# Mutating a nanobody against the Bacteroidales RhuM protein

The target was the RhuM protein from Bacteroidales, possibly a single domain of it.

Target sequence: MKRGIIIIENKTVSVTGNEVWMTATEIAGLFHAGVPAVNAAIKAVRKSDVLNDYEVCRYMRLENGLHADVYALEIIIPIAFRLNTYCTHVFRRWWKTEKYGRKL

Starting nanobody, numbered sequentially along the chain like the target: QVQLVESGGGLVQPGGSLRLSCAASGSLSSFDLVGWYRQAPGEQRESVASMITERFIRYADSVKGRFTISRDNAKNTVALQMNSLKPEDTAVYYCHAARFTAADIQAYWGQGTQVTVSS

Here is the predicted structure of the unmutated complex.
């Protein structure tokens, strides 16, 4: 199964694949945050009742053969706003640029 | 306070097309997520299409290939082009917008517009 992930390297954010699906551990690695903080943020975002849970949260078989909960971009972006790390600041700057579609 | 107003609903025959439009009283460029939900009688409201950016768009499986969401920040509108309509698409369609903050997700909803697909 192919899933997209977000990578931050040297202040550059990139997204692989068509649809982003990342585990809590992968999100923690992305933002350089603790897994408990990421799990708490996921819980808080999902309780907002603004997102359609069945479209942004899935239980998926990963490439290593293990199954895990994975979360879509709609969950990951708000987490970056709730956590305060160097990497979340890098991500938020990228997101602002991506949202406005800067060209020229 | 931002208000969202839908238009473009109506009665259409199966196989037909409709274009829904959502106008915002405030700046849509401030929103991180825009989308369309629908609710048929006796059913729960479901997401139809959502857009974080023009690059990151999600559709419900039931509408993929038939519906297209688009956004015009200069005109402060979001649209849903609905082609090859089926009776199952009959519902009230709601415009939705959300802004992500450190404290919460601020969400706004339109009043809804009725779409009826019937011969």
């Amino acid at each position: 199964m192919k899933r997209g992930i977000i990578i931050i390297e040297n202040k550059t954010v990139s997204v692989t694949g068509n649809e982003v699906w990342m585990t809590a551990t992968e999100i923690a690695g992305l933002f350089h945050a603790g897994v408990p903080a990421v799990n708490a943020a996921i819980k808080a975002v999902r309780k907002s009742d603004v997102l359609n849970d069945y479209e942004v949260c899935r239980y998926m078989r990963l490439e290593n053969g293990l199954h895990a909960d994975v979360y879509a971009l709609e969950i990951i972006i708000p987490i970056a706003f709730r956590l305060n790390t160097y990497c979340t600041h890098v991500f938020r700057r990228w997101w602002k640029t991506e949202k406005y579609g800067r060209k020229l | 306070q931002v208000q969202l107003v839908e238009s473009g609903g109506g009665l259409v025959q199966p196989g037909g097309s409709l274009r829904l439009s959502c106008a915002a009283s405030g700046s849509l460029s401030s929103f991180d997520l825009v989308g369309w939900y629908r609710q048929a009688p006796g059913e729960q409201r479901e997401s139809v299409a959502s857009m974080i950016t023009e690059r990151f768009i999600r559709y419900a499986d039931s509408v993929k290939g038939r519906f297209t969401i688009s956004r015009d920040n200069a005109k402060n509108t979001v649209a849903l082009q609905m082609n090859s309509l089926k009776p199952e698409d009959t519902a009230v369609y709601y415009c939705h917008a959300a802004r992500f903050t450190a404290a919460d997700i601020q969400a706004y909803w339109g009043q809804g517009t009725q779409v009826t697909v019937s011969s």

All structures and mutation effects described here were computed predictions, not measurements.

## Step 1: A98L

Binder A98, in CDR3, only grazed target V50. The predicted binding outlook for A98L was positive, and the variant became the current lead.

Leucine packed against target V50, and binder Y37 gained a hydrogen bond to target N52. The longer nonpolar side chain probably covered a surface that alanine could hardly reach.

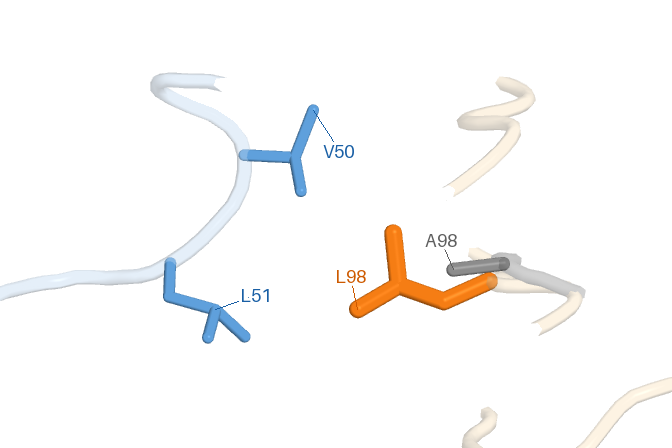
A98L beside target V50 and L51, with the old side chain gray, the new one orange and target residues blue. In every panel, a dashed line is a polar contact in that particular model; the text counts only contacts that most of the models share.

## Step 2: F56L, L98T and I105T

In CDR2, F56 rested on target V15 and L73. In CDR3, L98 and I105 shared target V50, and I105 also met target P78. The modelled hold on the target became looser, so the lead stood.

L56 kept only target L73, both threonines made faint contact, and the pose shifted. Shorter or more polar side chains seemed to cover these hydrophobic patches poorly.

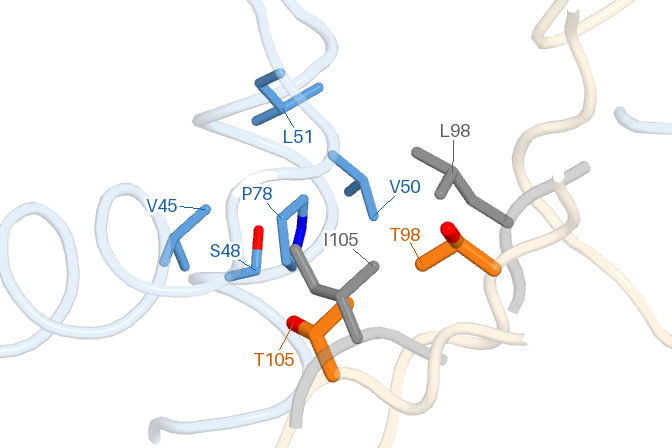
I105T and L98T near target V45, S48, V50, L51 and P78.

## Step 3: R58M, A102R and I105W

Binder R58, in CDR2, formed salt bridges with target E19 and E74 and a hydrogen bond to the target's E55 backbone. In CDR3, A102 brushed target F81 and R82, while I105 lay against target V50 and P78. The variant's predicted affinity decreased sharply, and it was dropped.

No reliable binding pose emerged. Lost charge pairing, repulsion from target R82 or crowding by tryptophan could each have contributed.

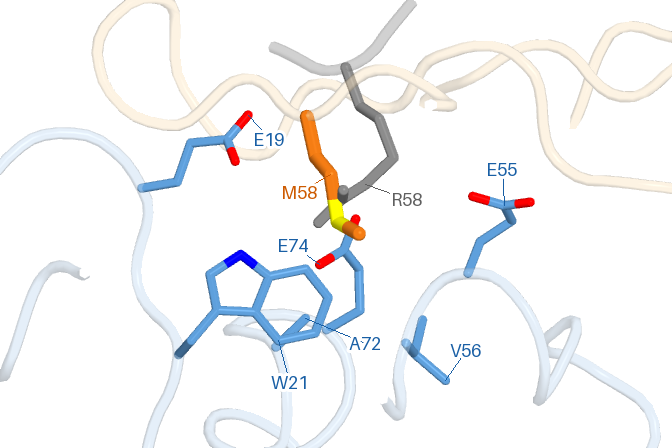
R58M with target E19, W21, E55, V56, A72 and E74.

## Step 4: S30E, T53L and A107V

S30 in CDR1 skimmed target K99, T53 in CDR2 lay on target W95 and E98, and A107 in CDR3 met target V50. These mutations brought a gain in computed affinity, and all three were carried forward.

The E30 backbone hydrogen-bonded to target K99, L53 extended its packing to that lysine, and V107 stayed on target V50. Framework Y37 and S47 gained bonds to target E55, although binder S29 and L98 lost contacts. Added nonpolar surface may have helped, but no mutation was tested alone.

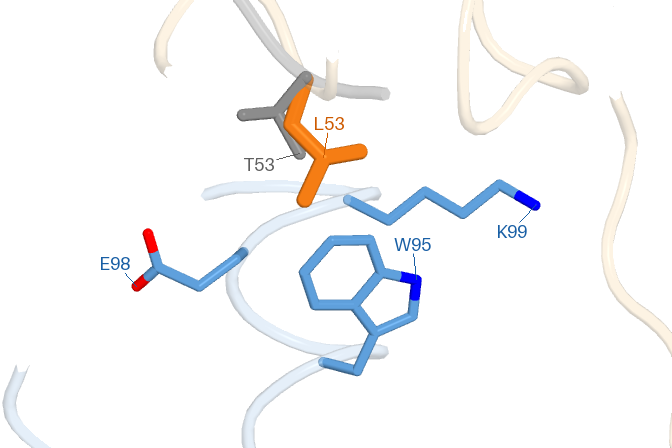
T53L with target W95, E98 and K99.

## Step 5: S29L, L53S and L98A

S29, in CDR1, lightly touched target K99, Y100 and K103. Binder L53 covered target W95, E98 and K99, while L98 now only grazed target L51 and E74. The combination was predicted to hurt binding and was set aside.

L29 engaged target Y100, but binder S53 and A98 made only marginal contact, and E30 lost its backbone bond. Shortening two leucines perhaps cost more than the new one supplied.

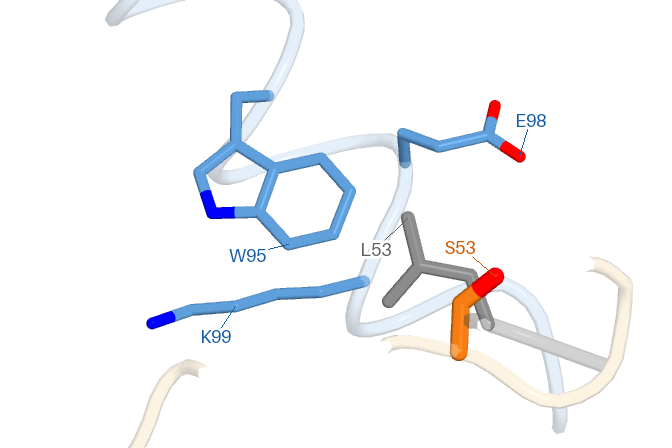
L53S with target W95, E98 and K99.

## Step 6: L28I

Binder L28, in CDR1, had no persistent contact with the target. The predicted outlook for L28I was neutral, leaving the lead unchanged.

Isoleucine also lacked a steady partner, which probably explained why this conservative swap mattered so little.

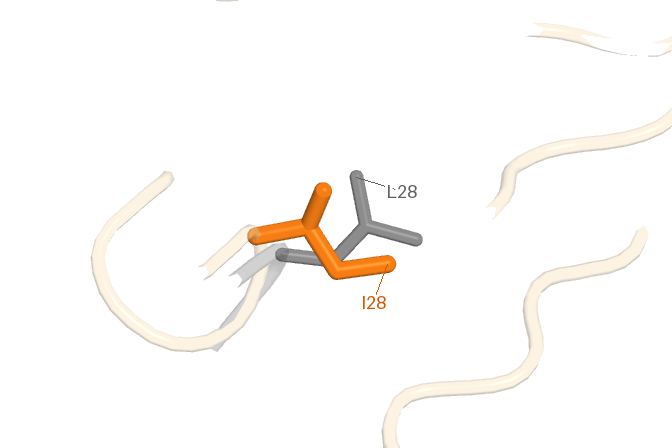
L28I, with no target residue near enough to draw.

## Step 7: S29A

Binder S29 sat at the fringe of target K99, Y100 and K103. With S29A, the modelled hold was neither tighter nor looser, and serine stayed.

Alanine still brushed target K99 and Y100, suggesting that the serine hydroxyl contributed little.

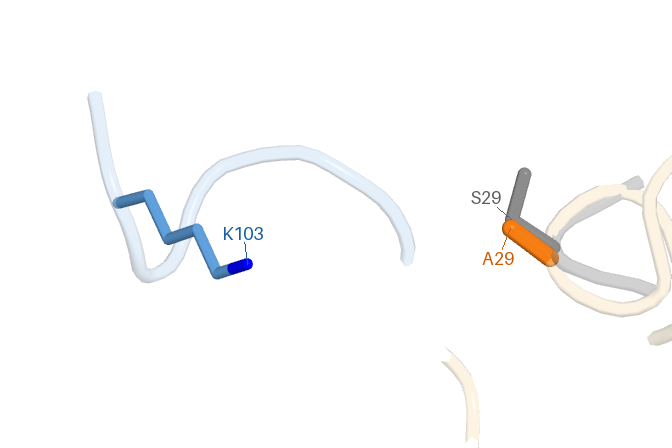
S29A beside target K103.

## Step 8: S29V, E30W and F100V

Beside the lightly engaged binder S29, E30 bonded through its backbone to target K99. F100, in CDR3, pressed on target I77 and P78. The variant's computed affinity decreased, and the lead was retained.

V29 packed on target Y100, W30 kept the backbone bond, and V100 met target I77, P78 and F81. These contacts did not explain the decline, though losing an aromatic ring or a negative charge near target K99 might have mattered.

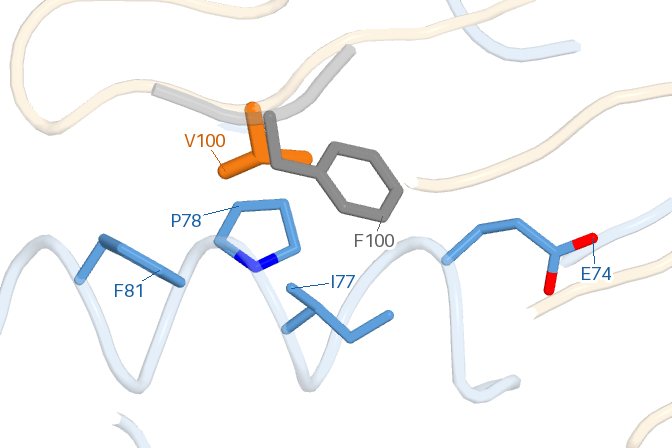
F100V with target E74, I77, P78 and F81.

## Step 9: R55S, F100Y and I105Y

R55, in CDR2, formed a salt bridge with target E98. Binder F100 lay on target I77 and P78, and I105 on target V50, L51 and P78. As a result of these mutations, much predicted affinity was lost, and none was kept.

S55 had no lasting contact, whereas both tyrosines still packed against the target. The missing salt bridge was a plausible cause, as was placing polar hydroxyls on largely nonpolar surfaces.

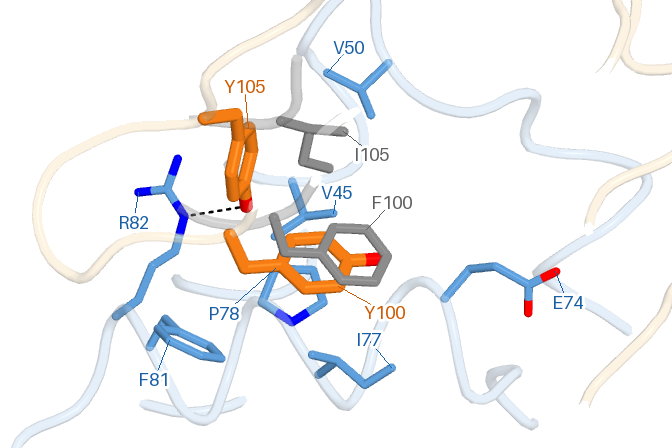
I105Y and F100Y amid target V45, V50, E74, I77, P78, F81 and R82.

## Step 10: I52L, L53S and A102P

I52, in CDR2, nestled against target L73, E74 and W95. Binder L53 covered target W95, E98 and K99, and A102 grazed target F81. The change was predicted to help binding, and this variant became the current lead.

L52 additionally reached target I77, S53 hydrogen-bonded to target E98, and P102 remained peripheral, perhaps stiffening CDR3. The backbones of binder S29 and F31 replaced that of E30 in bonding to target K99. L53S had lacked its hydrogen bond in the losing variant of step 5, so its value may have depended on its neighbours.

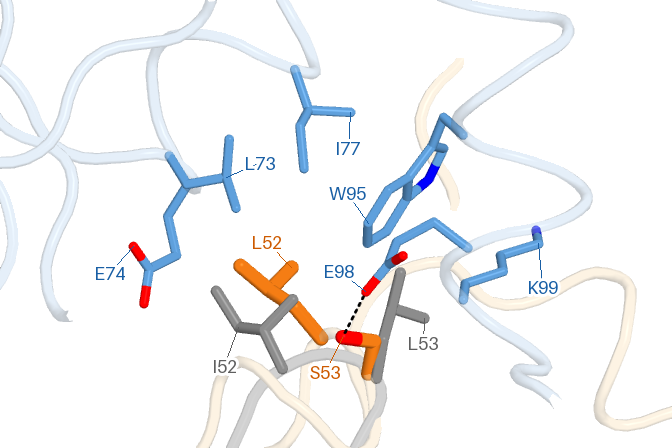
I52L and L53S with target L73, E74, I77, W95, E98 and K99.

## Step 11: L33I

Binder L33, in CDR1, made glancing contact with target E74. The computed binding outlook for L33I was neutral, so leucine remained.

Isoleucine packed against target E74, while binder L52 lost target I77. The gain and loss may have cancelled.

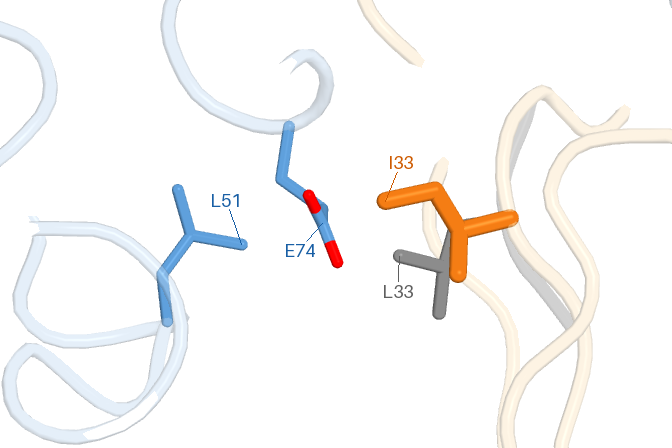
L33I near target L51 and E74.

## Step 12: D32Y, E54T and A103V

D32, in CDR1, made a hydrogen bond to target W95 and a salt bridge to target K99. E54, in CDR2, had no steady partner, and the backbone of A103, in CDR3, bonded to target R82. The expected effect was a looser hold, and the lead stood.

Y32 lay against target E74, I77 and P78 instead, while binder T54 stayed free and V103 kept the backbone bond. Losing aspartate's two polar links seemed the likeliest cause.

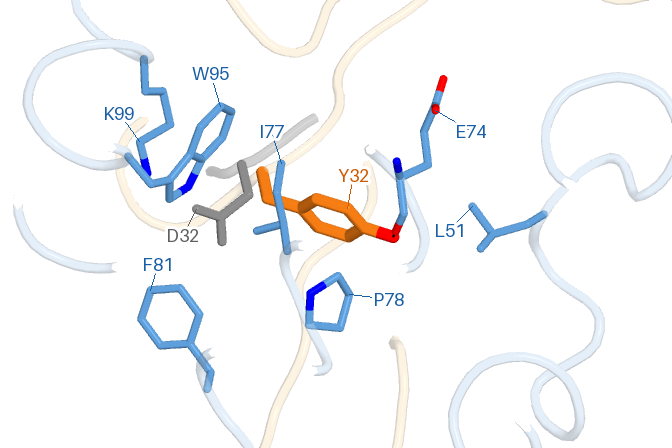
D32Y among target L51, E74, I77, P78, F81, W95 and K99.

## Step 13: R55G, L98A and P102I

Binder R55 now hydrogen-bonded to the backbone of target V15 and G17. Binder L98 rested on target V50, and P102 skimmed target F81 and R82. Predicted affinity decreased greatly, and the variant was discarded.

A98 still met target V50 and I102 packed on target F81, but G55 made no stable contact and S53 let go of target E98. Glycine could not replace arginine's reach and may have made CDR2 too flexible, while L98A undid an earlier gain.

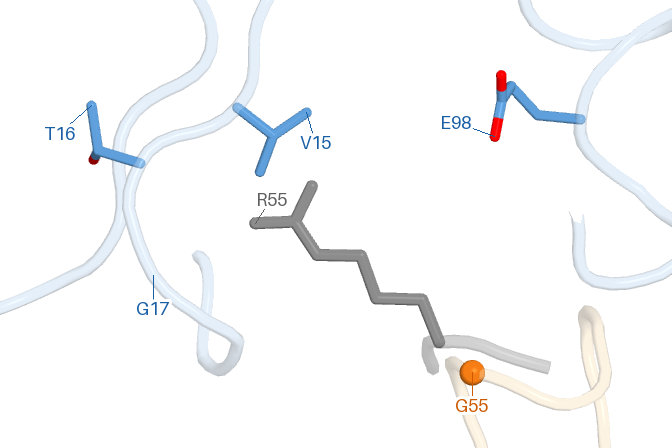
R55G with target V15, T16, G17 and E98.

## Step 14: L28I, T101S and P102A

Binder L28 had no regular partner. In CDR3, T101 and P102 brushed target F81, with the proline also near target R82. Modelled affinity was neither gained nor lost, and the lead was kept.

I28 stayed unengaged, and S101 and A102 only grazed target F81 and R82. The tolerance for alanine argued against proline being the main source of the gain in step 10.

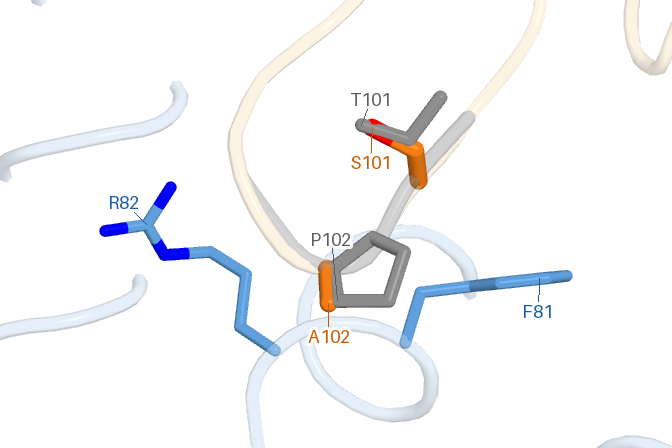
P102A and T101S beside target F81 and R82.

## Step 15: S29Y, L52I and F56W

Binder S29 engaged target K99 and Y100, L52 sat among target L73, E74, I77 and W95, and F56 covered target V15 and L73. The change hurt predicted binding and was not adopted.

Y29 and I52 kept the same partners. W56 additionally reached target W94 and E98, while binder S53 lost its contacts with that glutamate and F31 lost its backbone bond. The larger ring may have displaced a useful polar interaction.

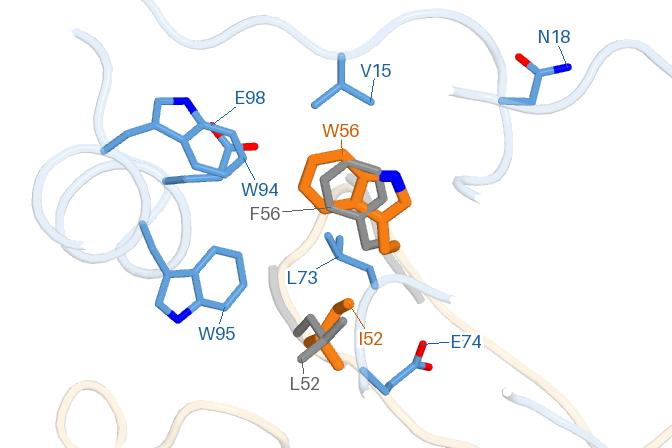
L52I and F56W with target V15, N18, L73, E74, W94, W95 and E98.

## Step 16: E30R, L52W and F100L

Binder E30 lightly touched target K99, L52 lay among target L73, E74, I77 and W95, and F100 covered target I77, P78 and F81. The predicted outlook was strongly negative, so the lead stayed.

W52 and L100 retained those partners, but binder R55 and R58 lost some contacts. Tryptophan may have pushed CDR2 out of place, and R30 brought a like charge close to target K99.

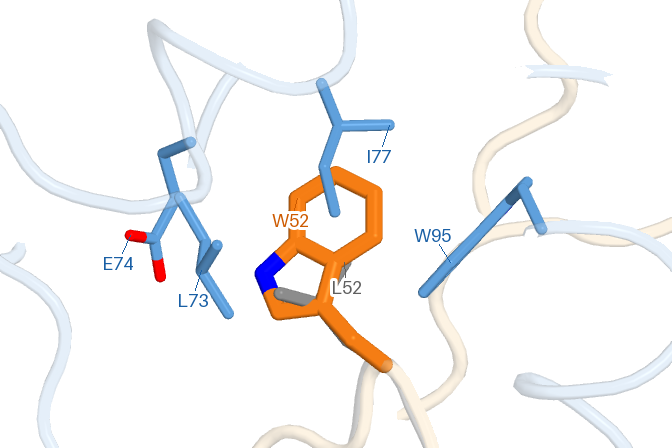
L52W against target L73, E74, I77 and W95.

## Step 17: L33Y, F56R and R58Y

Binder L33 grazed target E74, and F56 lay on target V15 and L73. Binder R58 paired with target E74 and bonded to the target's E55 backbone. The modelled hold became far looser, and the variant was rejected.

R56 took over those polar links but left the hydrophobic patch. Y33 hydrogen-bonded to target E55, and Y58 packed on target Y54 and E55. Binder S53 and R55 lost hydrogen bonds, suggesting that a relocated arginine could not preserve the wider fit of CDR2.

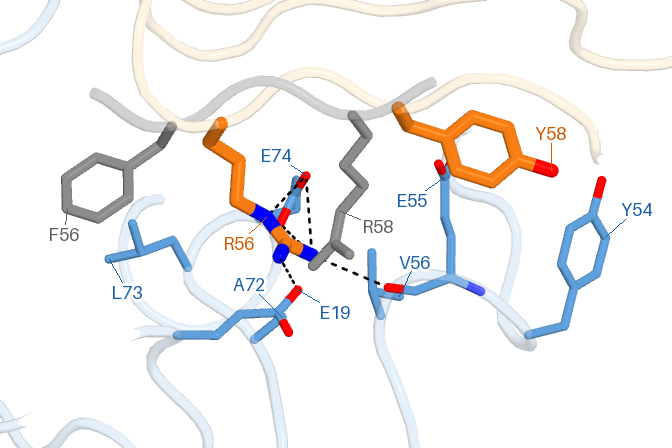
F56R and R58Y with target E19, Y54, E55, V56, A72, L73 and E74.

## The final design and what the predictions favored

The lead from step 10 was best overall, with a confidently modelled interface and far better predicted binding than the start. It carried S30E, I52L, T53S, A98L, A102P and A107V.

Final sequence: QVQLVESGGGLVQPGGSLRLSCAASGSLSEFDLVGWYRQAPGEQRESVASMLSERFIRYADSVKGRFTISRDNAKNTVALQMNSLKPEDTAVYYCHALRFTPADIQVYWGQGTQVTVSS

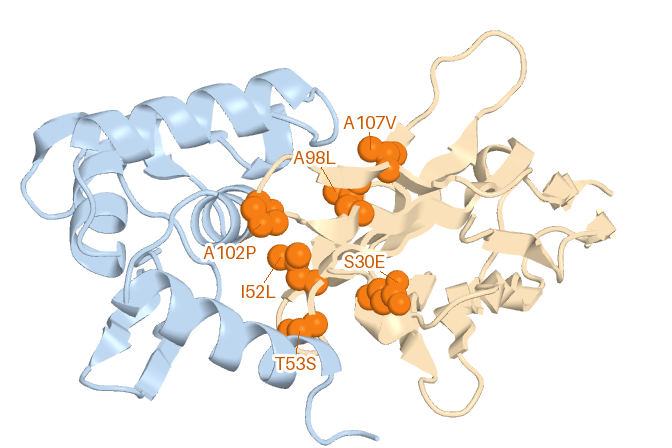
The final complex, with the target pale blue, the binder pale orange and side chains that differ from the start as orange spheres.

The predictions favored nonpolar CDR3 side chains: L98, I105 and V107 around target V50, and F100 over target I77, P78 and F81. Only A98L was shown to improve predicted binding on its own.

In CDR2, they favored moderate hydrophobic bulk, with L52 and F56 around target L73, alongside polar anchors. Binder S53 bonded to target E98, R55 to the target backbone at V15 and G17, and R58 to target E55 and E74. In CDR1, acidic D32 suited target W95 and K99.

Modest swaps at binder positions 28, 29, 33, 101 and 102 were tolerated. The changes to avoid, all judged from combined mutations, were removing binder D32, R55 or R58, shrinking L98, replacing F100 or I105, and placing tryptophan at 52 or 56.